Designing a minibinder for an FHA domain-containing protein

Target, a melanogaster group FHA domain-containing protein or a domain of it: MAYYLEHVLVGNRIQLNEGVQVLGRHSQCTCIMKYDYMSRFHALVLVKHGKIFIKELDTNNGVFINYSPERIGTEWQELSVGDDLCFGVKINGEVAVEIPVTFGIFTVKAEELHSHHSLAVVDGSNVHHTGEPSSSP

Starting binder, 92 residues: SERERLRRMIRALKRRIRILQEVYRTFEREAEALLRRYRRLLRRNRGSRELAAEYREKIAAVKAHRENVRRHHRGLMARLNAELAALERALA

Folding the sequences together gives this model.
């Protein structure tokens, strides 16, 4: 199981490798994320045994799961696939507000580690599948 | 109760859809403003072959990015609306 964050608008992906990942704007982070109001060292993510957890570091602006009005804080919180994360911004869904693409709003996603399509090369001209060996999950 | 849980899930999903729609609307406004700016700069610099080429490239890049975002957004909304419909059927 490979976890990643996918930006809710742009769709760019940030891979979350096994172990502890450091999320922030600083070049020393393992996941460099240059979004508005993110701290240099904003959050930790732990990927372990098919589970994923998050907590804040010393950030002024916090992390919010699923648009909660309350930041998660510095204790580990388990994430689920499909959770939305807001890094450093709090989204109020009751009033139309400007939510620019520079806000760090991501969805937690997962995919199988060896999800390669085996693309068959057909001798005819009907349907093209270019082959790679596919691996099962 | 199970019905109360479903109502909470439906409310949460509707809220998520509204927020993501607002994110998308903001992007569309920003993309359109950027295109207007580059088109204006292109007109102002039509006498410079190099600058005109640069602004045409920037316009094409913004349009391509906008199409990628539109496709991503449509897919996301289709999935979430299908999920919402399933929850509403379960409540009915």

The site combines strand and loop residues of the target. In the starting design, binder helices 1 and 2 meet around the target's V8 to G11, and helix 1 also reaches its Y67, D84 and the loop from I91 to P100. Every structure and binding outcome here is computed, not measured. Each trial is compared with the parent, the best design up to that point. Mutations always refer to the binder.

Trial 1. What does R15H, in helix 1, do to the starting design? Prediction: Computed binding holds about level. R15 lies against target Y67 and hydrogen-bonds to its backbone, whereas the shorter histidine has no lasting contact. The binder shifts, losing its contacts with target I91 and G93, while its H72 gains contact with target V10 and a hydrogen bond to the H7 backbone. These changes may offset each other. The parent keeps R15.

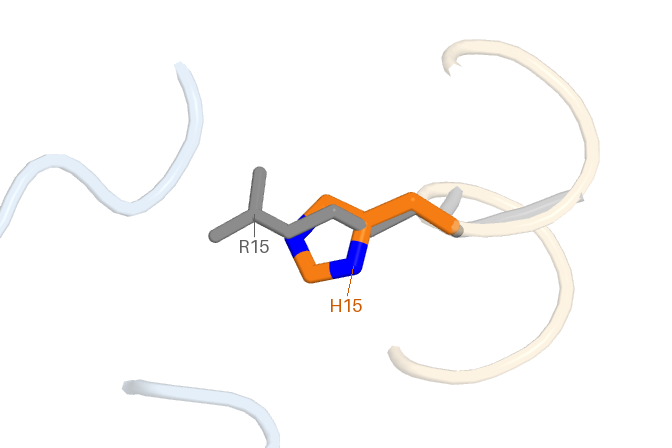
R15H, with the old binder laid onto the new pose and no target residue close enough to draw; close-ups show the old side chain in gray, the new in orange and target residues in blue. Throughout, dashed lines are the polar contacts of just the one model drawn; the text counts only contacts that most of the models share.

Trial 2. How does I19Y, a turn further along helix 1, fare? Prediction: Computed binding goes up. I19 touches target Y67, I91 and G93. The tyrosine stays against Y67 and reaches N92, forming a hydrogen bond there. The pose moves too: binder V23 trades target I99 for I91 and I105, and R15 loses its hydrogen bond. The gain could come from the ring, its hydroxyl or the new seating. Y19 enters the parent.

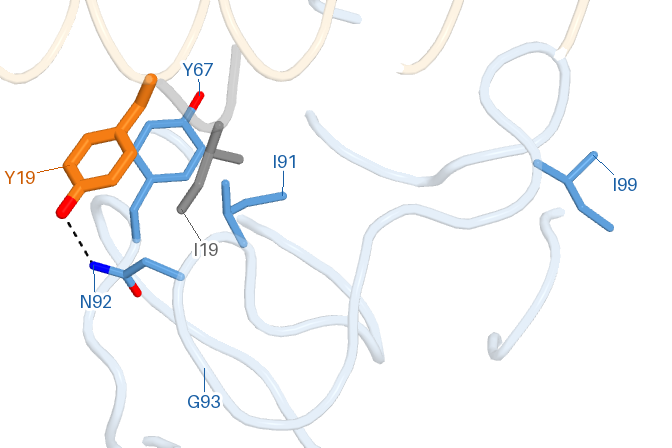
I19Y beside target Y67, I91, N92, G93 and I99.

Trial 3. What follows from H72F in helix 2? Prediction: Computed binding rises. H72 rests against target L9, V10 and G11 and hydrogen-bonds to the V8 backbone. Phenylalanine gives up that bond but lies along the whole stretch from V8 to G11. On so nonpolar a surface, a hydrophobic ring is probably worth more than the polar link. F72 is carried forward.

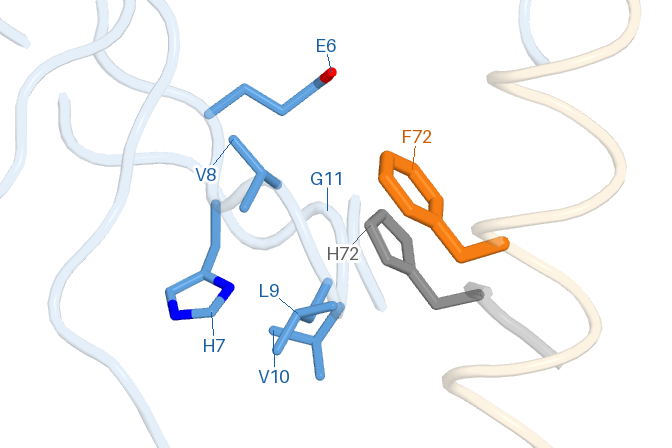
H72F with target residues E6 through G11.

Trial 4. What is the effect of Y19F, which removes the hydroxyl? Prediction: Computed binding goes down. In this parent Y19 touches target Y67 without a steady hydrogen bond, and F19 touches it too. However, the pose shifts, and binder E22 and V23 lose target I91, although Y24 gains L9. The loss may therefore reflect how the helix sits more than any one bond. Y19 stays.

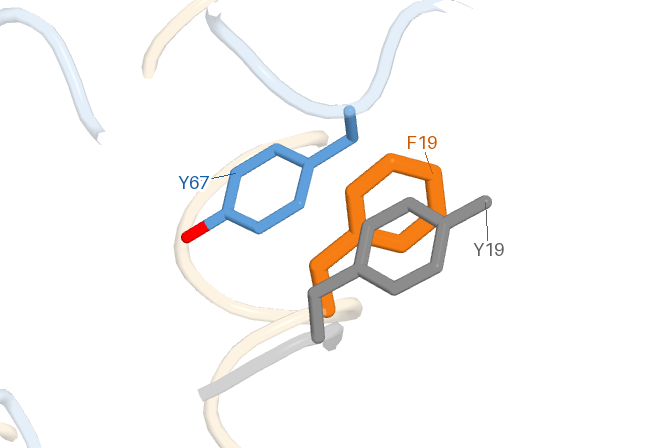
Y19F next to target Y67.

Trial 5. How does the design respond to R79I in helix 2? Prediction: Computed binding falls sharply, and the binder can no longer be placed reliably. R79 has no persistent target contact in the parent, so the contacts do not explain this. An exposed, branched hydrophobic residue may suit the helix less well than arginine. The mutation is dropped.

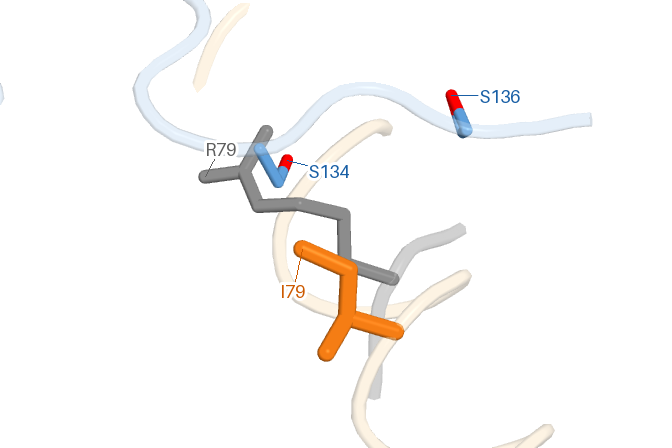
R79I with target S134 and S136.

Trial 6. What happens with L20F in helix 1? Prediction: There is a large drop in computed binding, with no dependable model of the complex. L20 nestles against target V8. Phenylalanine is also hydrophobic, but its broad, rigid ring may not fit the space that leucine fills. L20 remains.

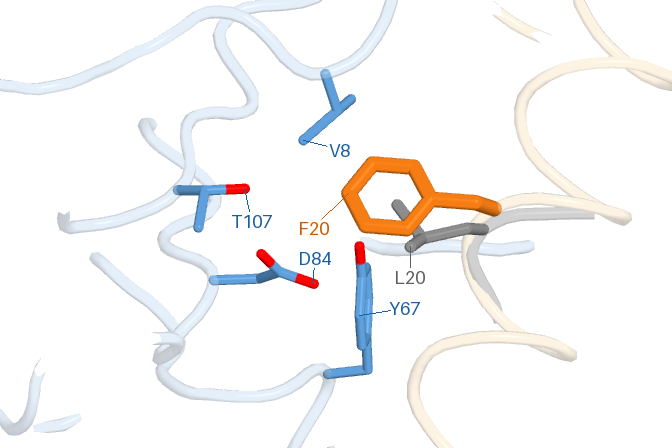
L20F laid onto the parent's pose, with target V8, Y67, D84 and T107.

Trial 7. Where does F72D leave the design? Prediction: Computed binding goes far down, and the pose becomes uncertain. Aspartate replaces the ring covering target V8 to G11 with a short, charged side chain. That probably sacrifices hydrophobic contact and puts a charge where little can compensate it. The parent keeps F72.

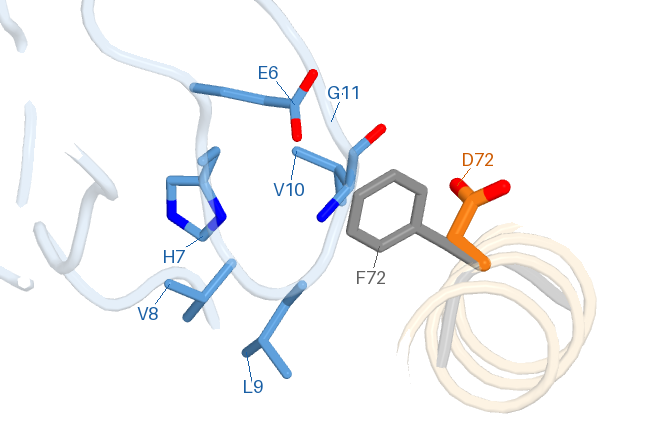
F72D laid onto the parent's pose, with target E6 through G11.

Trial 8. What do E22W and E30N do together in helix 1? Prediction: The pair sends computed binding up. E22 touches only target I91, while tryptophan spreads over I91, V95, V97 and I99, a nonpolar patch suited to a large ring. E30 merely grazes target V95, V97 and V101, while the neutral asparagine hydrogen-bonds to the I99 backbone. Binder Y24 also picks up target L9. Neither mutation is tested alone, so the credit cannot be divided. Both join the parent.

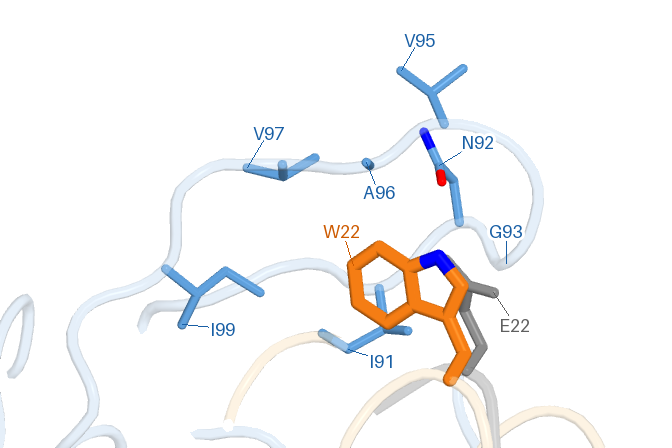
E22W among target I91, N92, G93, V95, A96, V97 and I99.

Trial 9. What comes of T26R, between those two positions? Prediction: Computed binding drops steeply. T26 sits against target I99. Arginine keeps that contact and adds a hydrogen bond to the A96 backbone, but the binder shifts. The long side chain may be awkward to accommodate in this parent, though the contacts alone do not account for the loss. T26 is retained.

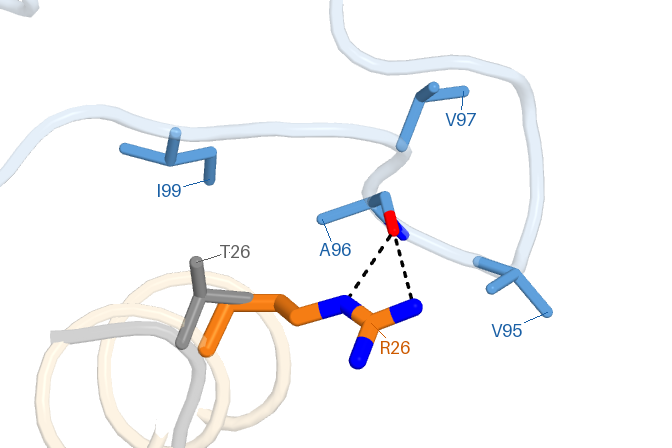
T26R with target V95, A96, V97 and I99.

Trial 10. How does Y19I, a return to the starting residue, turn out? Prediction: Computed binding hardly moves. Y19 now touches target Y67 and I91, and isoleucine keeps only Y67. The earlier advantage of tyrosine seems to depend on its surroundings, perhaps because binder W22 now covers I91 as well. The parent keeps Y19.

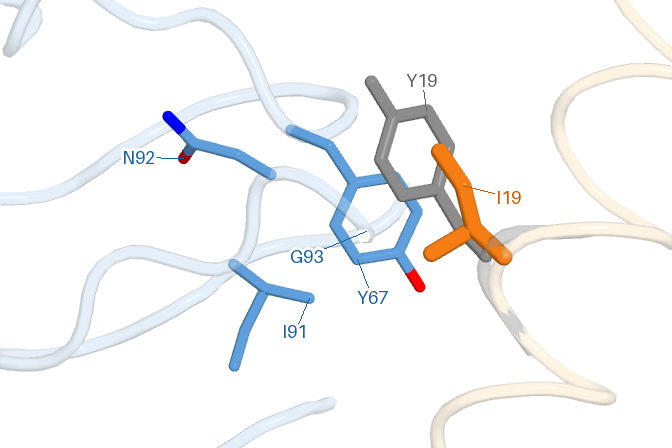
Y19I with target Y67, I91, N92 and G93.

Trial 11. What does V69T do in helix 2? Prediction: Down goes computed binding, by a wide margin. Both side chains touch target L9, but the pose shifts with threonine. The two are nearly the same shape, with a hydroxyl in place of a methyl, so the likely cost is a polar group against a hydrophobic leucine. V69 stays.

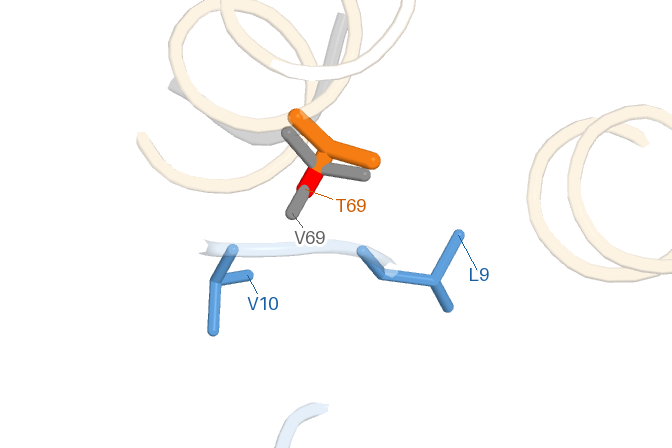
V69T beside target L9 and V10.

Trial 12. What is the result of N68H, one residue earlier? Prediction: Computed binding goes up. N68 makes no sustained contact with the target. Histidine rests against target V10 and hydrogen-bonds to its backbone. Its ring offers both a flat surface and polar nitrogens, which plausibly suits a loop with a nonpolar side chain and an accessible backbone. H68 becomes part of the parent.

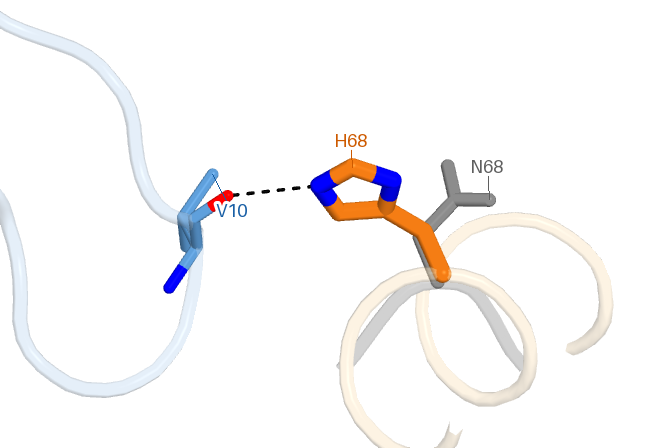
N68H next to target V10.

Trial 13. How does Y19I fare in the parent that carries H68? Prediction: Computed binding is again about the same. Tyrosine touches target Y67, I91 and G93, and isoleucine only Y67. This suggests that the extra reach of Y19 adds little at this stage. Y19 is kept.

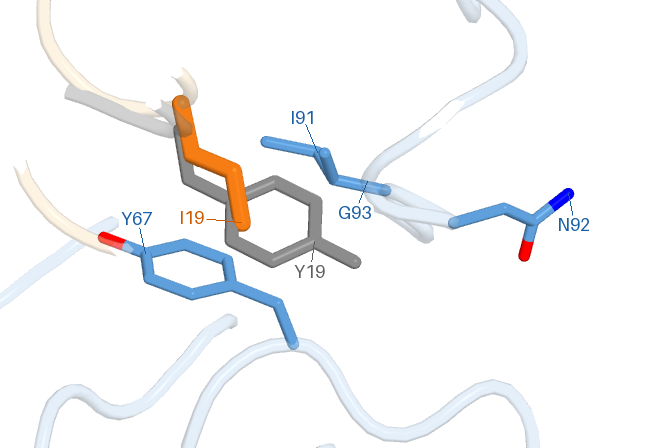
Y19I in the H68 parent, with target Y67, I91, N92 and G93.

Trial 14. What follows from R16Y in helix 1? Prediction: Computed binding goes down heavily, and no reliable pose emerges. R16 lies against target D84, forms a salt bridge with it and hydrogen-bonds to T107. Tyrosine can donate a hydrogen bond but cannot supply the positive charge, so a polar anchor is probably lost. R16 remains.

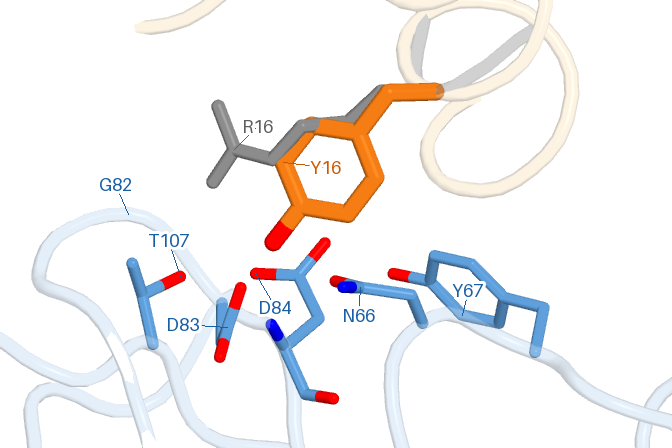
R16Y laid onto the parent's pose, with target N66, Y67, G82, D83, D84 and T107.

Trial 15. What is the effect of T26S in helix 1? Prediction: Little changes in computed binding. Lacking threonine's methyl, serine loses target I99 and only brushes V97, while binder H65 comes against target V10. The I99 contact at this position appears dispensable, or the new one makes up for it. The parent keeps T26.

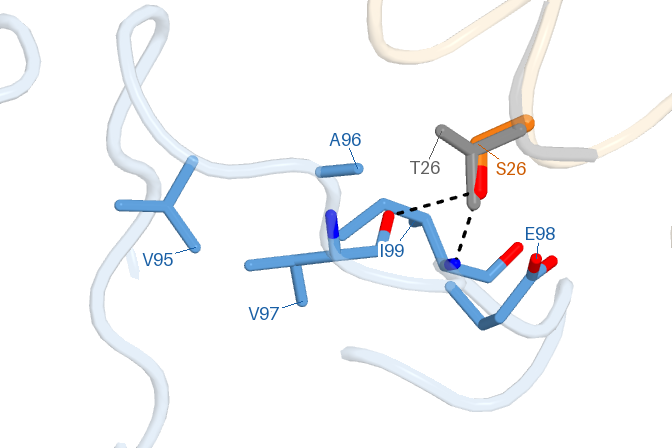
T26S with target V95 through I99.

Trial 16. How does F72E play out in helix 2? Prediction: The fall in computed binding is large. F72 covers target E6 and V8 to G11, whereas glutamate makes only glancing contact with L9, V10 and G11. As with aspartate, an acid seems a poor match for this mostly nonpolar surface, and nearby E6 may repel it. F72 stays.

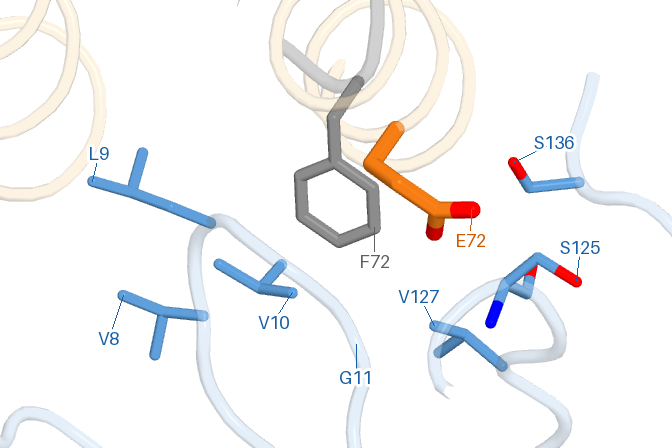
F72E with target V8 through G11, S125, V127 and S136.

Trial 17. What happens with Q21N in helix 1? Prediction: Computed binding stays roughly where it is. Neither amide holds a contact with the target, so shortening the side chain has little to disturb at the interface. Q21 is retained.

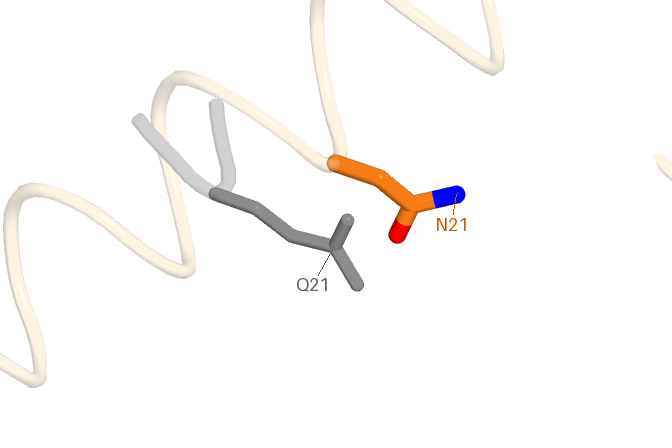
Q21N, with no target residue close enough to draw.

Trial 18. What do T26R in helix 1 and H65L in helix 2 do together? Prediction: Computed binding is essentially unchanged. R26 keeps threonine's contact with target I99 and adds F103. H65 just skims target V10, and leucine skims V10, V101 and T102. Binder F27 gains target T102, and N30 a hydrogen bond to the P100 backbone. The steep loss of trial 9 does not recur, but this design differs from that one by both L65 and H68, so neither can be singled out as the cause. The pair is not adopted.

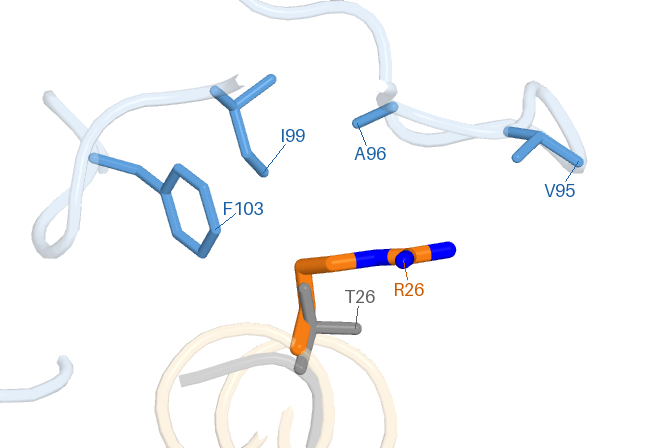
T26R with target V95, A96, I99 and F103.

The best design is that of trial 12, carrying I19Y, E22W, E30N, N68H and H72F. Its computed binding is far above that of the start, and its interface is predicted with confidence.

Final binder: SERERLRRMIRALKRRIRYLQWVYRTFERNAEALLRRYRRLLRRNRGSRELAAEYREKIAAVKAHREHVRRFHRGLMARLNAELAALERALA

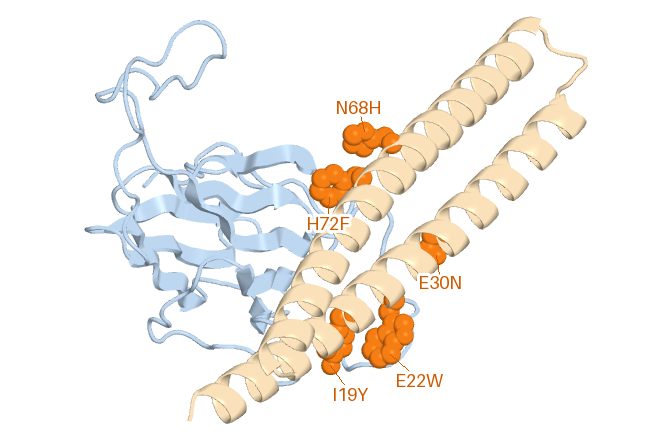
The final complex, with the target in pale blue, the binder in pale orange and the side chains that differ from the start as orange spheres.

The predictions favor a binder that surrounds the target's V8 to G11 stretch with well-fitted hydrophobic side chains. That means leucine at 20 against V8, valine at 69 against L9 and phenylalanine at 72 along the stretch, with binder V23, Y24 and F27 also meeting L9. Around this core they favor arginine at 16 for target D84 and T107, and histidine at 68 for V10 and its backbone.

Along the target's I91 to I99 loop, they favor W22 and N30 as a pair. N30 keeps its backbone hydrogen bond to I99 in the final model, although W22 there holds only G93. Against target Y67, tyrosine at 19 helps early, isoleucine later matches it, and phenylalanine does worse. Threonine and serine both serve at 26, where arginine depends on context.

The changes predicted to cost most are an acid at 72, a hydroxyl at 69, phenylalanine at 20 and tyrosine in place of the charge at 16. Isoleucine at 79 is also best avoided, although the contacts do not show why, and R79 ends up near the like charge of target K109.